Fitting a minibinder to an archaeal carbonic anhydrase

The starting design was a 66-residue minibinder that laid two helices against a carbonic anhydrase from Archaea, an enzyme that interconverts carbon dioxide and bicarbonate. Every structure and binding outcome described here came from computational prediction, and none was measured.

Target sequence: MDANESLARLREGNSRFMQGKMKGKEAVKRRKELVAGQHPFATIISCSDSRVVPEYIFDADMGEIFIIRTAGNIVGRVSLGSVEYGCAHLHTPILVVLGHEGCGAVKATCECKGECKEGNIKHIVDEVKVAAGAKNYEINASIVENVACVMRKIRRESPIISRLEKDGKLKIMGAQYFLESGQVKFL

Starting binder sequence: SKTEYGKYDGEPETFKKRLENSLKVLKMFIDDYLEYKKEGDEEEAEYTLNKILFHAEYIYETFFAQ

This is the structural model for those sequences.
Amino acid sequence: MDANESLARLREGNSRFMQGKMKGKEAVKRRKELVAGQHPFATIISCSDSRVVPEYIFDADMGEIFIIRTAGNIVGRVSLGSVEYGCAHLHTPILVVLGHEGCGAVKATCECKGECKEGNIKHIVDEVKVAAGAKNYEINASIVENVACVMRKIRRESPIISRLEKDGKLKIMGAQYFLESGQVKFL
Amino acid sequence: SKTEYGKYDGEPETFKKRLENSLKVLKMFIDDYLEYKKEGDEEEAEYTLNKILFHAEYIYETFFAQ
């Protein structure tokens, strides 16, 4: 499966989600089928927000997408390793950084103008404030720019992922999920 | 401006303010680095140095490239 086929599959799944036409799934059968291993068609970085559930959004069954889920859809040292695993070891042809409307991590960073220092939440703010500062701490602009910044960080900090992209084995995309409509818009 | 941001036909004050805020963020990372060095936390200092380099490249690409 190439990146265009994976992207089409994500778009079709999102269309079914938006229309309320999600496919039936048989969890008991599916979990037994997966005992031998997983073969996802996409790696997705999404927000930990409890309203953002990529399997629902893309109408994907167990084992079909590989997810890295963090507050603010950002990556750090450990989570970048998970992204590399999805792309380089599971060979997904597409990597999607999925932001969303109303992201609490971005909103909080904009409200404190990047100066929050509460425990380990500071590390989330440090990642997000790169984009938020560049967008004058305007929440909606910062949400979109943060997706671009995460993509830039991955390309800069992962020679593994950069090589896959350069070799045409991986397509890296940004997207934004809209809570009311259920739509995913690719950037 | 002719950046990948397209029709930035705007506001010199908007550009200036965005650049100023981005430079303040760079200073925050520099201040963090100096504090980690003062504390002897070499691992976090090295990690923060990488943030400084990333952000400097980001500033160049966002505000000055093309």

The binder sat on a mostly helical surface edged by loops. Its first helix ran along the target's D126 to Y137 stretch, presenting R18, N21, V25, M28 and F29, while its D32 formed a salt bridge with the target's K122. From the second helix, binder residues F54, H55 and Y58 covered a patch that included the target's V130, A134 and C149. Around them, the binder's K51, E57 and E61 paired with the target's D126, R156 and R152, respectively, and its E43, E44 and Y47 met the target's R77.

Each variant was made from the best design so far, called the baseline, and compared with it. The starting design was the first baseline.

The Y5W, F29N and E44W variant was predicted to bind far worse, and it had no reliable placement on the target. Binder residue F29, in the first helix, had rested against the target's D126, K129 and V130, while E44, in the second, had formed a salt bridge with R77. Y5 lay in a loop without lasting contact. Losing the ring or the charge pair could have hurt, but the three substitutions could not be judged separately.

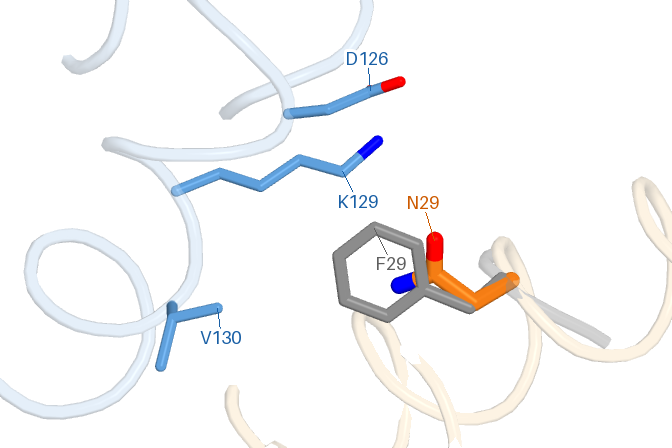
F29N laid onto the baseline pose near the target's D126, K129 and V130, with the old side chain in gray, the new one in orange and target residues in blue. The close-ups each come from a single predicted structure, whose polar contacts are dashed; the text goes by what most predictions agree on, which may be fewer bonds.

With D32N, E57D and F63L, the binder was predicted to hold the target less firmly. The shorter D57 kept its salt bridge to the target's R156, but neutral N32 lost the one to K122, and L63 no longer rested on A134. The binder's first helix gained hydrogen bonds to the target backbone at G133 and A134, while M28 lost touch with E115 and F29 with D126 and K129. The losses apparently outweighed the gains.

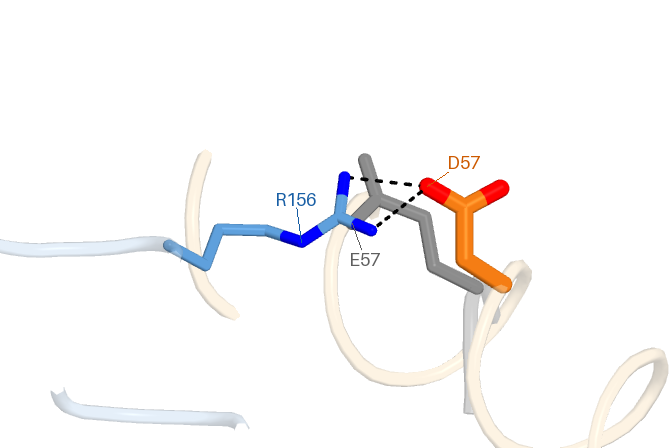
E57D beside the target's R156.

As a result of Y58W, predicted affinity toward the target fell. The tyrosine, in the binder's second helix, had nestled against the target's V130, A134 and C149 and made a hydrogen bond to E145. Tryptophan reached A148 and R152, but gave up both the A134 contact and the hydrogen bond. This suggested that the site suited tyrosine's particular shape, a flat ring tipped with a hydroxyl, better than a broader ring.

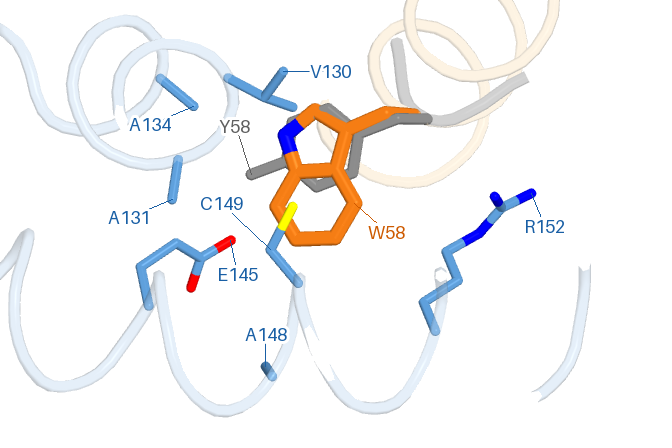
Y58W among the target's V130, A134, E145, A148, C149 and R152.

The M28V variant probably bound worse, according to the prediction. Methionine had stretched from the binder's first helix to the target's E115 and K129, whereas valine only grazed K129. Glutamate and lysine have hydrocarbon stems that a long, flexible side chain can lie against, and valine was likely too short to use them. A new hydrogen bond from the binder's N21 to the backbone of the target's G133 did not make up the difference.

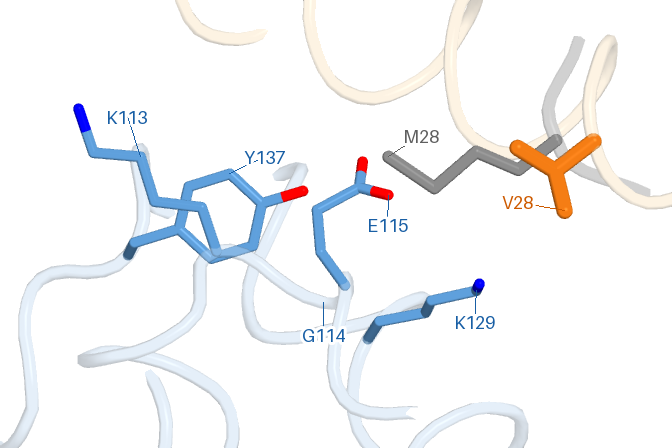
M28V near the target's E115 and K129.

With S22R, the modelled binder held the target far less firmly and found no convincing position on it. The serine, in the first helix, had only brushed the target's G133 and A134. Such light contact can mean that two helices pass very close together, and arginine probably needed more room than the gap offered.

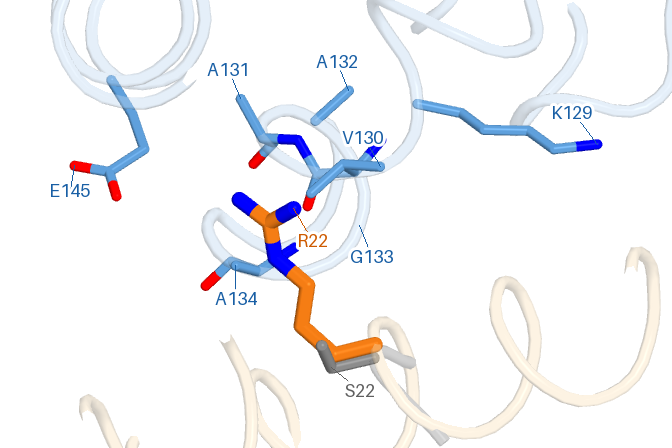
S22R laid onto the baseline pose near the target's G133 and A134.

As a result of V25Y, a great deal of predicted affinity was lost, and the pose became uncertain. Valine had sat against the target's K129, one helical turn along from the binder's S22. The likely explanation was again crowding, since a tyrosine ring on this face of the first helix could prop the two proteins apart.

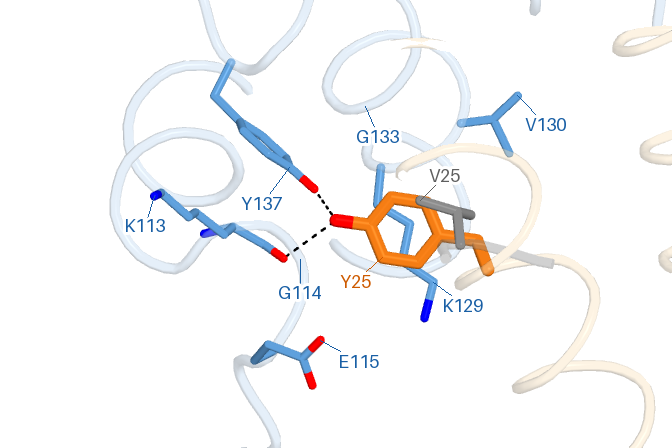
V25Y near the target's K129, V130, G133 and Y137.

The V25Y, E43R and L53F variant was also expected to bind far worse, with no dependable pose. In the binder's second helix, E43R put a positive charge where glutamate had paired with the target's R77, and L53F enlarged a residue that just skimmed R156. V25Y had already caused a large drop by itself, so little could be learned about its companions.

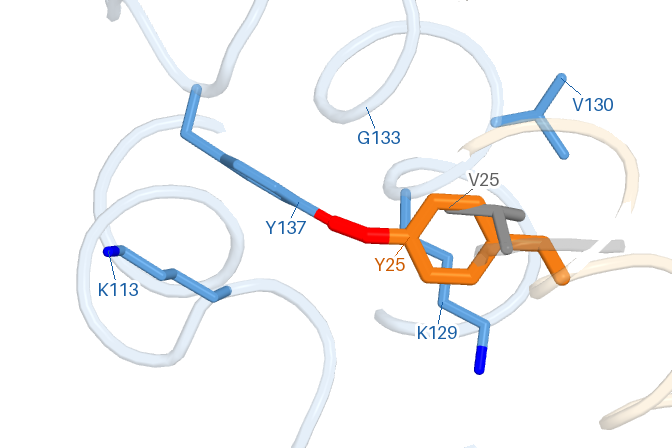
V25Y near the target's K113, K129, V130, G133 and Y137.

With R18L, L53E and Y58D, the binder's predicted hold was far weaker, and its placement was unresolved. Binder residue R18 had lain against the target's A134 and K135, and L53 had been marginal to the interface. Y58D replaced the ring over the target's V130, A134 and C149 with a short acid, near the equally negative E145. That made it a plausible culprit, though it was not tested alone.

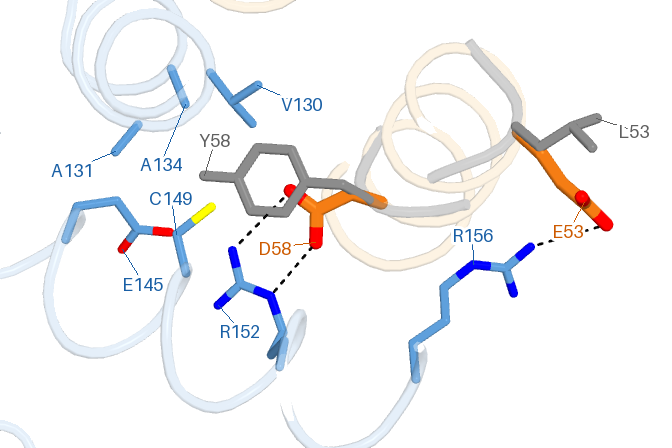
Y58D and L53E, with the target's V130, A134, E145, C149, R152 and R156.

As a result of F54Y, predicted affinity was neither appreciably gained nor lost. Phenylalanine, in the binder's second helix, had leaned on the target's R152, K153 and R156. Tyrosine instead touched E157 and formed a hydrogen bond with R152 that involved the backbone, while the binder's R18 gained a salt bridge to E138. One set of contacts seemed to have been traded for another of similar value, and the baseline kept F54.

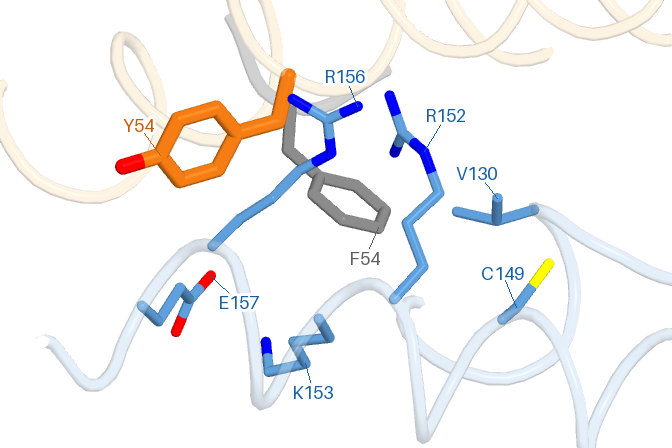
F54Y beside the target's R152, K153, R156 and E157.

The N50D variant was predicted to bind about equally well and was not kept. An acid near the target's R156 might have been attractive, but at this spot in the second helix both asparagine and aspartate made only glancing contact. The new charge was probably too far away to pair usefully.

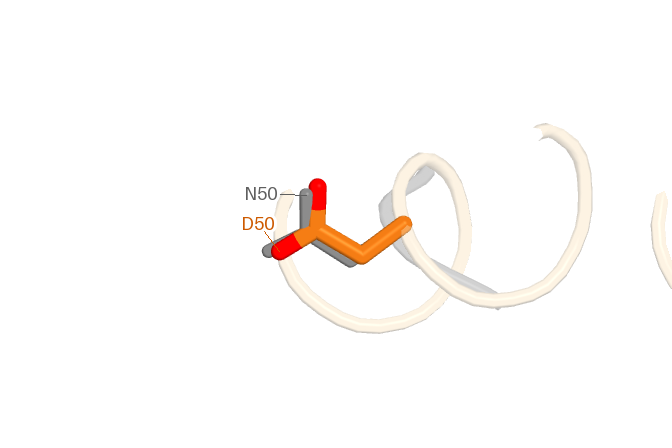
N50D on the binder, with no target residue close enough to be drawn.

With N21H, F29N and L53Y, the binder was expected to hold the target far less firmly, and no clear binding pose emerged. Binder residue N21 had fitted against the target's G133 and Y137 while hydrogen bonding to N136, an arrangement that histidine might not reproduce. L53Y added bulk near the target's R156. F29N again removed the ring over V130, and its presence in two much weaker variants raised suspicion without isolating its effect.

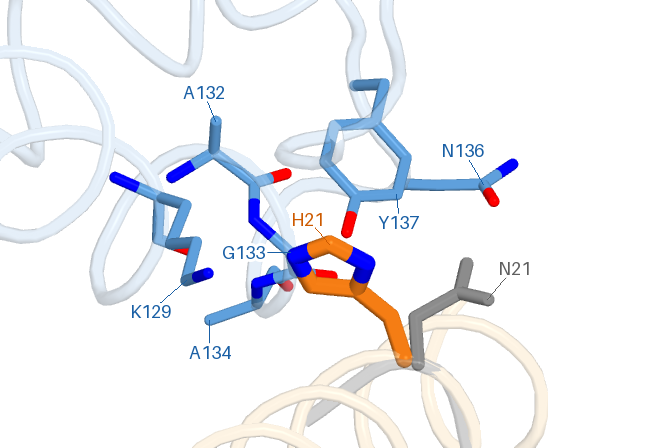
N21H laid onto the baseline pose near the target's G133, N136 and Y137.

As a result of Y5L, computed affinity stayed about where it was. Neither side chain at this binder loop position made a persistent contact with the target, so there was presumably little to gain or lose. The baseline remained the starting design.

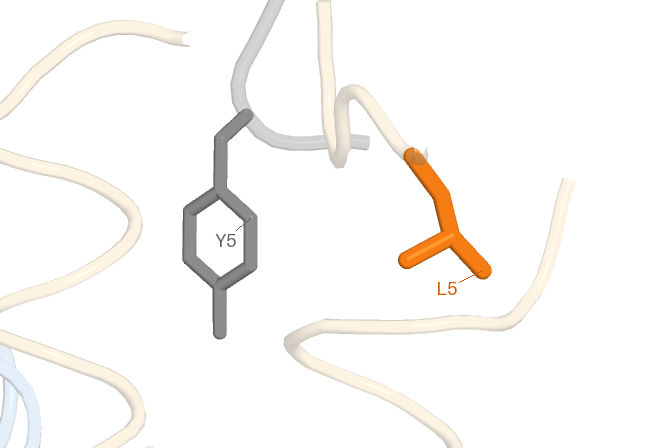
Y5L with the old binder laid onto the new pose, and no target residue close enough to be drawn.

The Y47N variant probably bound better, going by the prediction, and it became the baseline. Tyrosine had reached from the binder's second helix to the target's R77, while asparagine made no consistent contact at all. The contacts did not explain the gain, although they showed that the ring against R77 was dispensable.

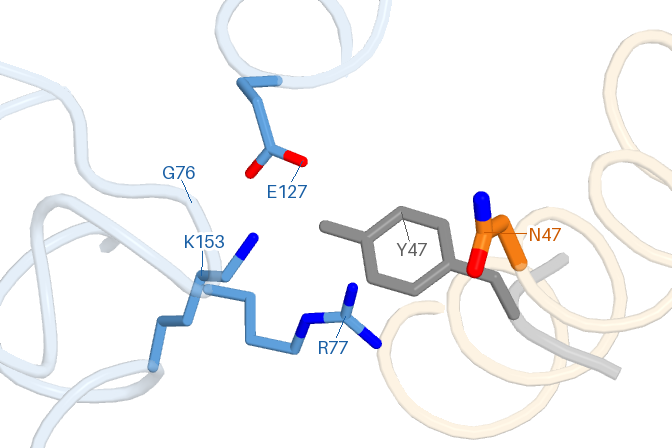
Y47N with the target's G76, R77, E127 and K153.

With E4Q, V25A and Y58S added to that baseline, the predicted hold on the target was far weaker and the pose was no longer trustworthy. Binder residue E4 lay in a loop and had no regular partner. The other substitutions shrank V25, which had met the target's K129, and Y58, which had covered V130, A134, C149 and R152 and hydrogen bonded to E145. Together they probably hollowed out the middle of the interface, but their shares of the loss were unknown.

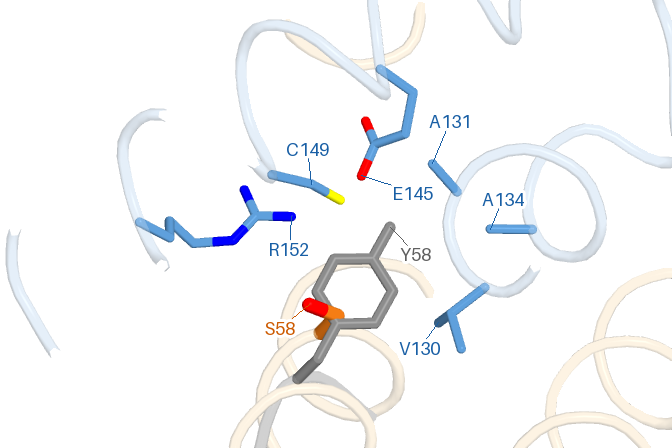
Y58S among the target's V130, A134, E145, C149 and R152.

As a result of T14Y, predicted affinity rose, and the substitution joined Y47N in the baseline. Threonine, early in the binder's first helix, had made no stable contact with the target. Tyrosine was long enough to rest against E138, in a target loop, and form a hydrogen bond with it. The gain probably came from extending the interface at its edge, where a ring had room.

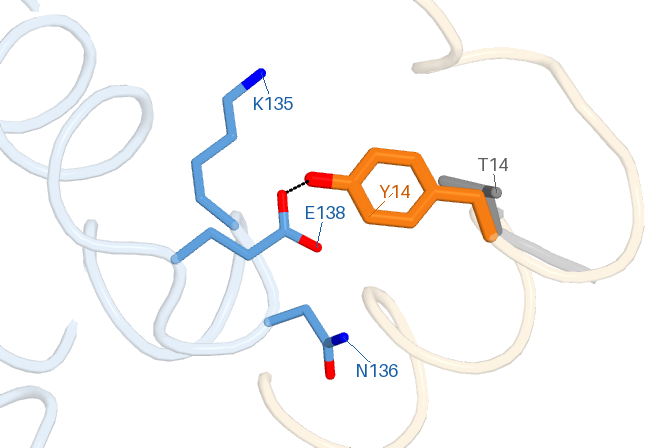
T14Y beside the target's K135, N136 and E138.

The K51F variant was predicted to bind far worse and could not be placed reliably. Lysine, in the binder's second helix, had formed a salt bridge with the target's D126. Phenylalanine removed that pairing and brought a rigid, nonpolar ring to a charged patch that also included E127. Either the missing charge or the new shape could have accounted for the drop.

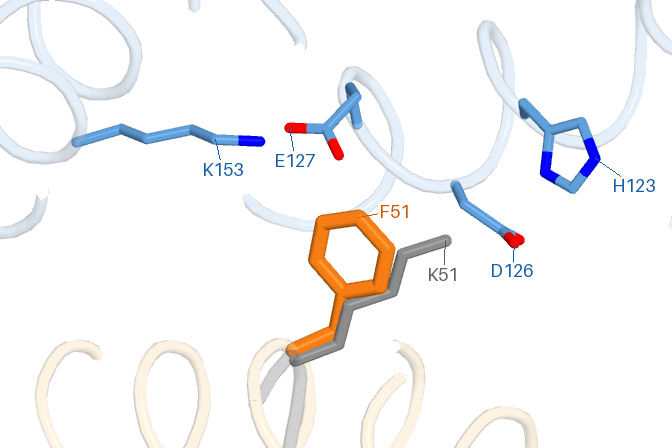
K51F laid onto the baseline pose near the target's H123, D126, E127 and K153.

With K24E, H55T and E61D, the binder was predicted to hold the target more firmly, and all three were carried forward. Position 24, in the first helix, had no sustained contact before or after. In the second helix, T55 only grazed the target's V130, where histidine had pressed against it, and D61 kept the salt bridge to R152 while also settling against that residue. The binder's V25 gained contact with V130, and its K51 switched its salt bridge from D126 to E127, coming near the like charge of K153. Smaller side chains may have allowed a snugger fit, but no one substitution could be credited.

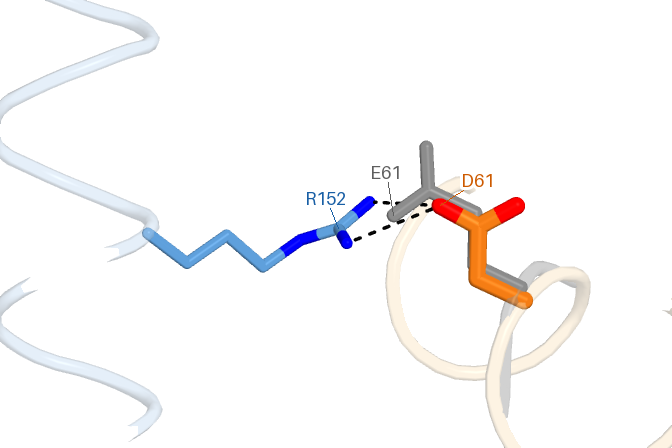
E61D beside the target's R152.

That variant was the best design overall. It carried T14Y, K24E, Y47N, H55T and E61D, had a confidently modelled interface, and was predicted to bind far better than the starting design.

Final binder sequence: SKTEYGKYDGEPEYFKKRLENSLEVLKMFIDDYLEYKKEGDEEEAENTLNKILFTAEYIYDTFFAQ

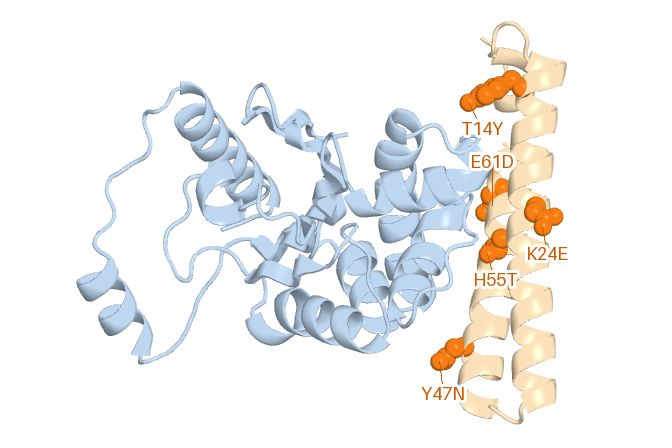
The final complex, with the target in pale blue, the binder in pale orange and the side chains that differ from the start as orange spheres.

For this target, the predictions favored a closely fitted core around its K129, V130, A134 and C149. On the binder, that meant a small residue at position 22, a compact valine at 25, a long methionine at 28, and a tyrosine at 58 that could hydrogen bond to the target's E145. Position 54 accepted phenylalanine or tyrosine. N21, F29 and F63 also stayed in the interface, though they were only ever changed alongside other residues.

Around the core, the predictions favored matched polar partners: binder tyrosine 14 for the target's E138, lysine 51 for D126 or E127, and, on less direct evidence, acids at 32, 57 and 61 for K122, R156 and R152. A ring against the target's R77 was not needed. The changes they argued against were adding bulk at 22 or 25, shortening 28, replacing the tyrosine at 58, and putting a nonpolar ring in place of the lysine at 51.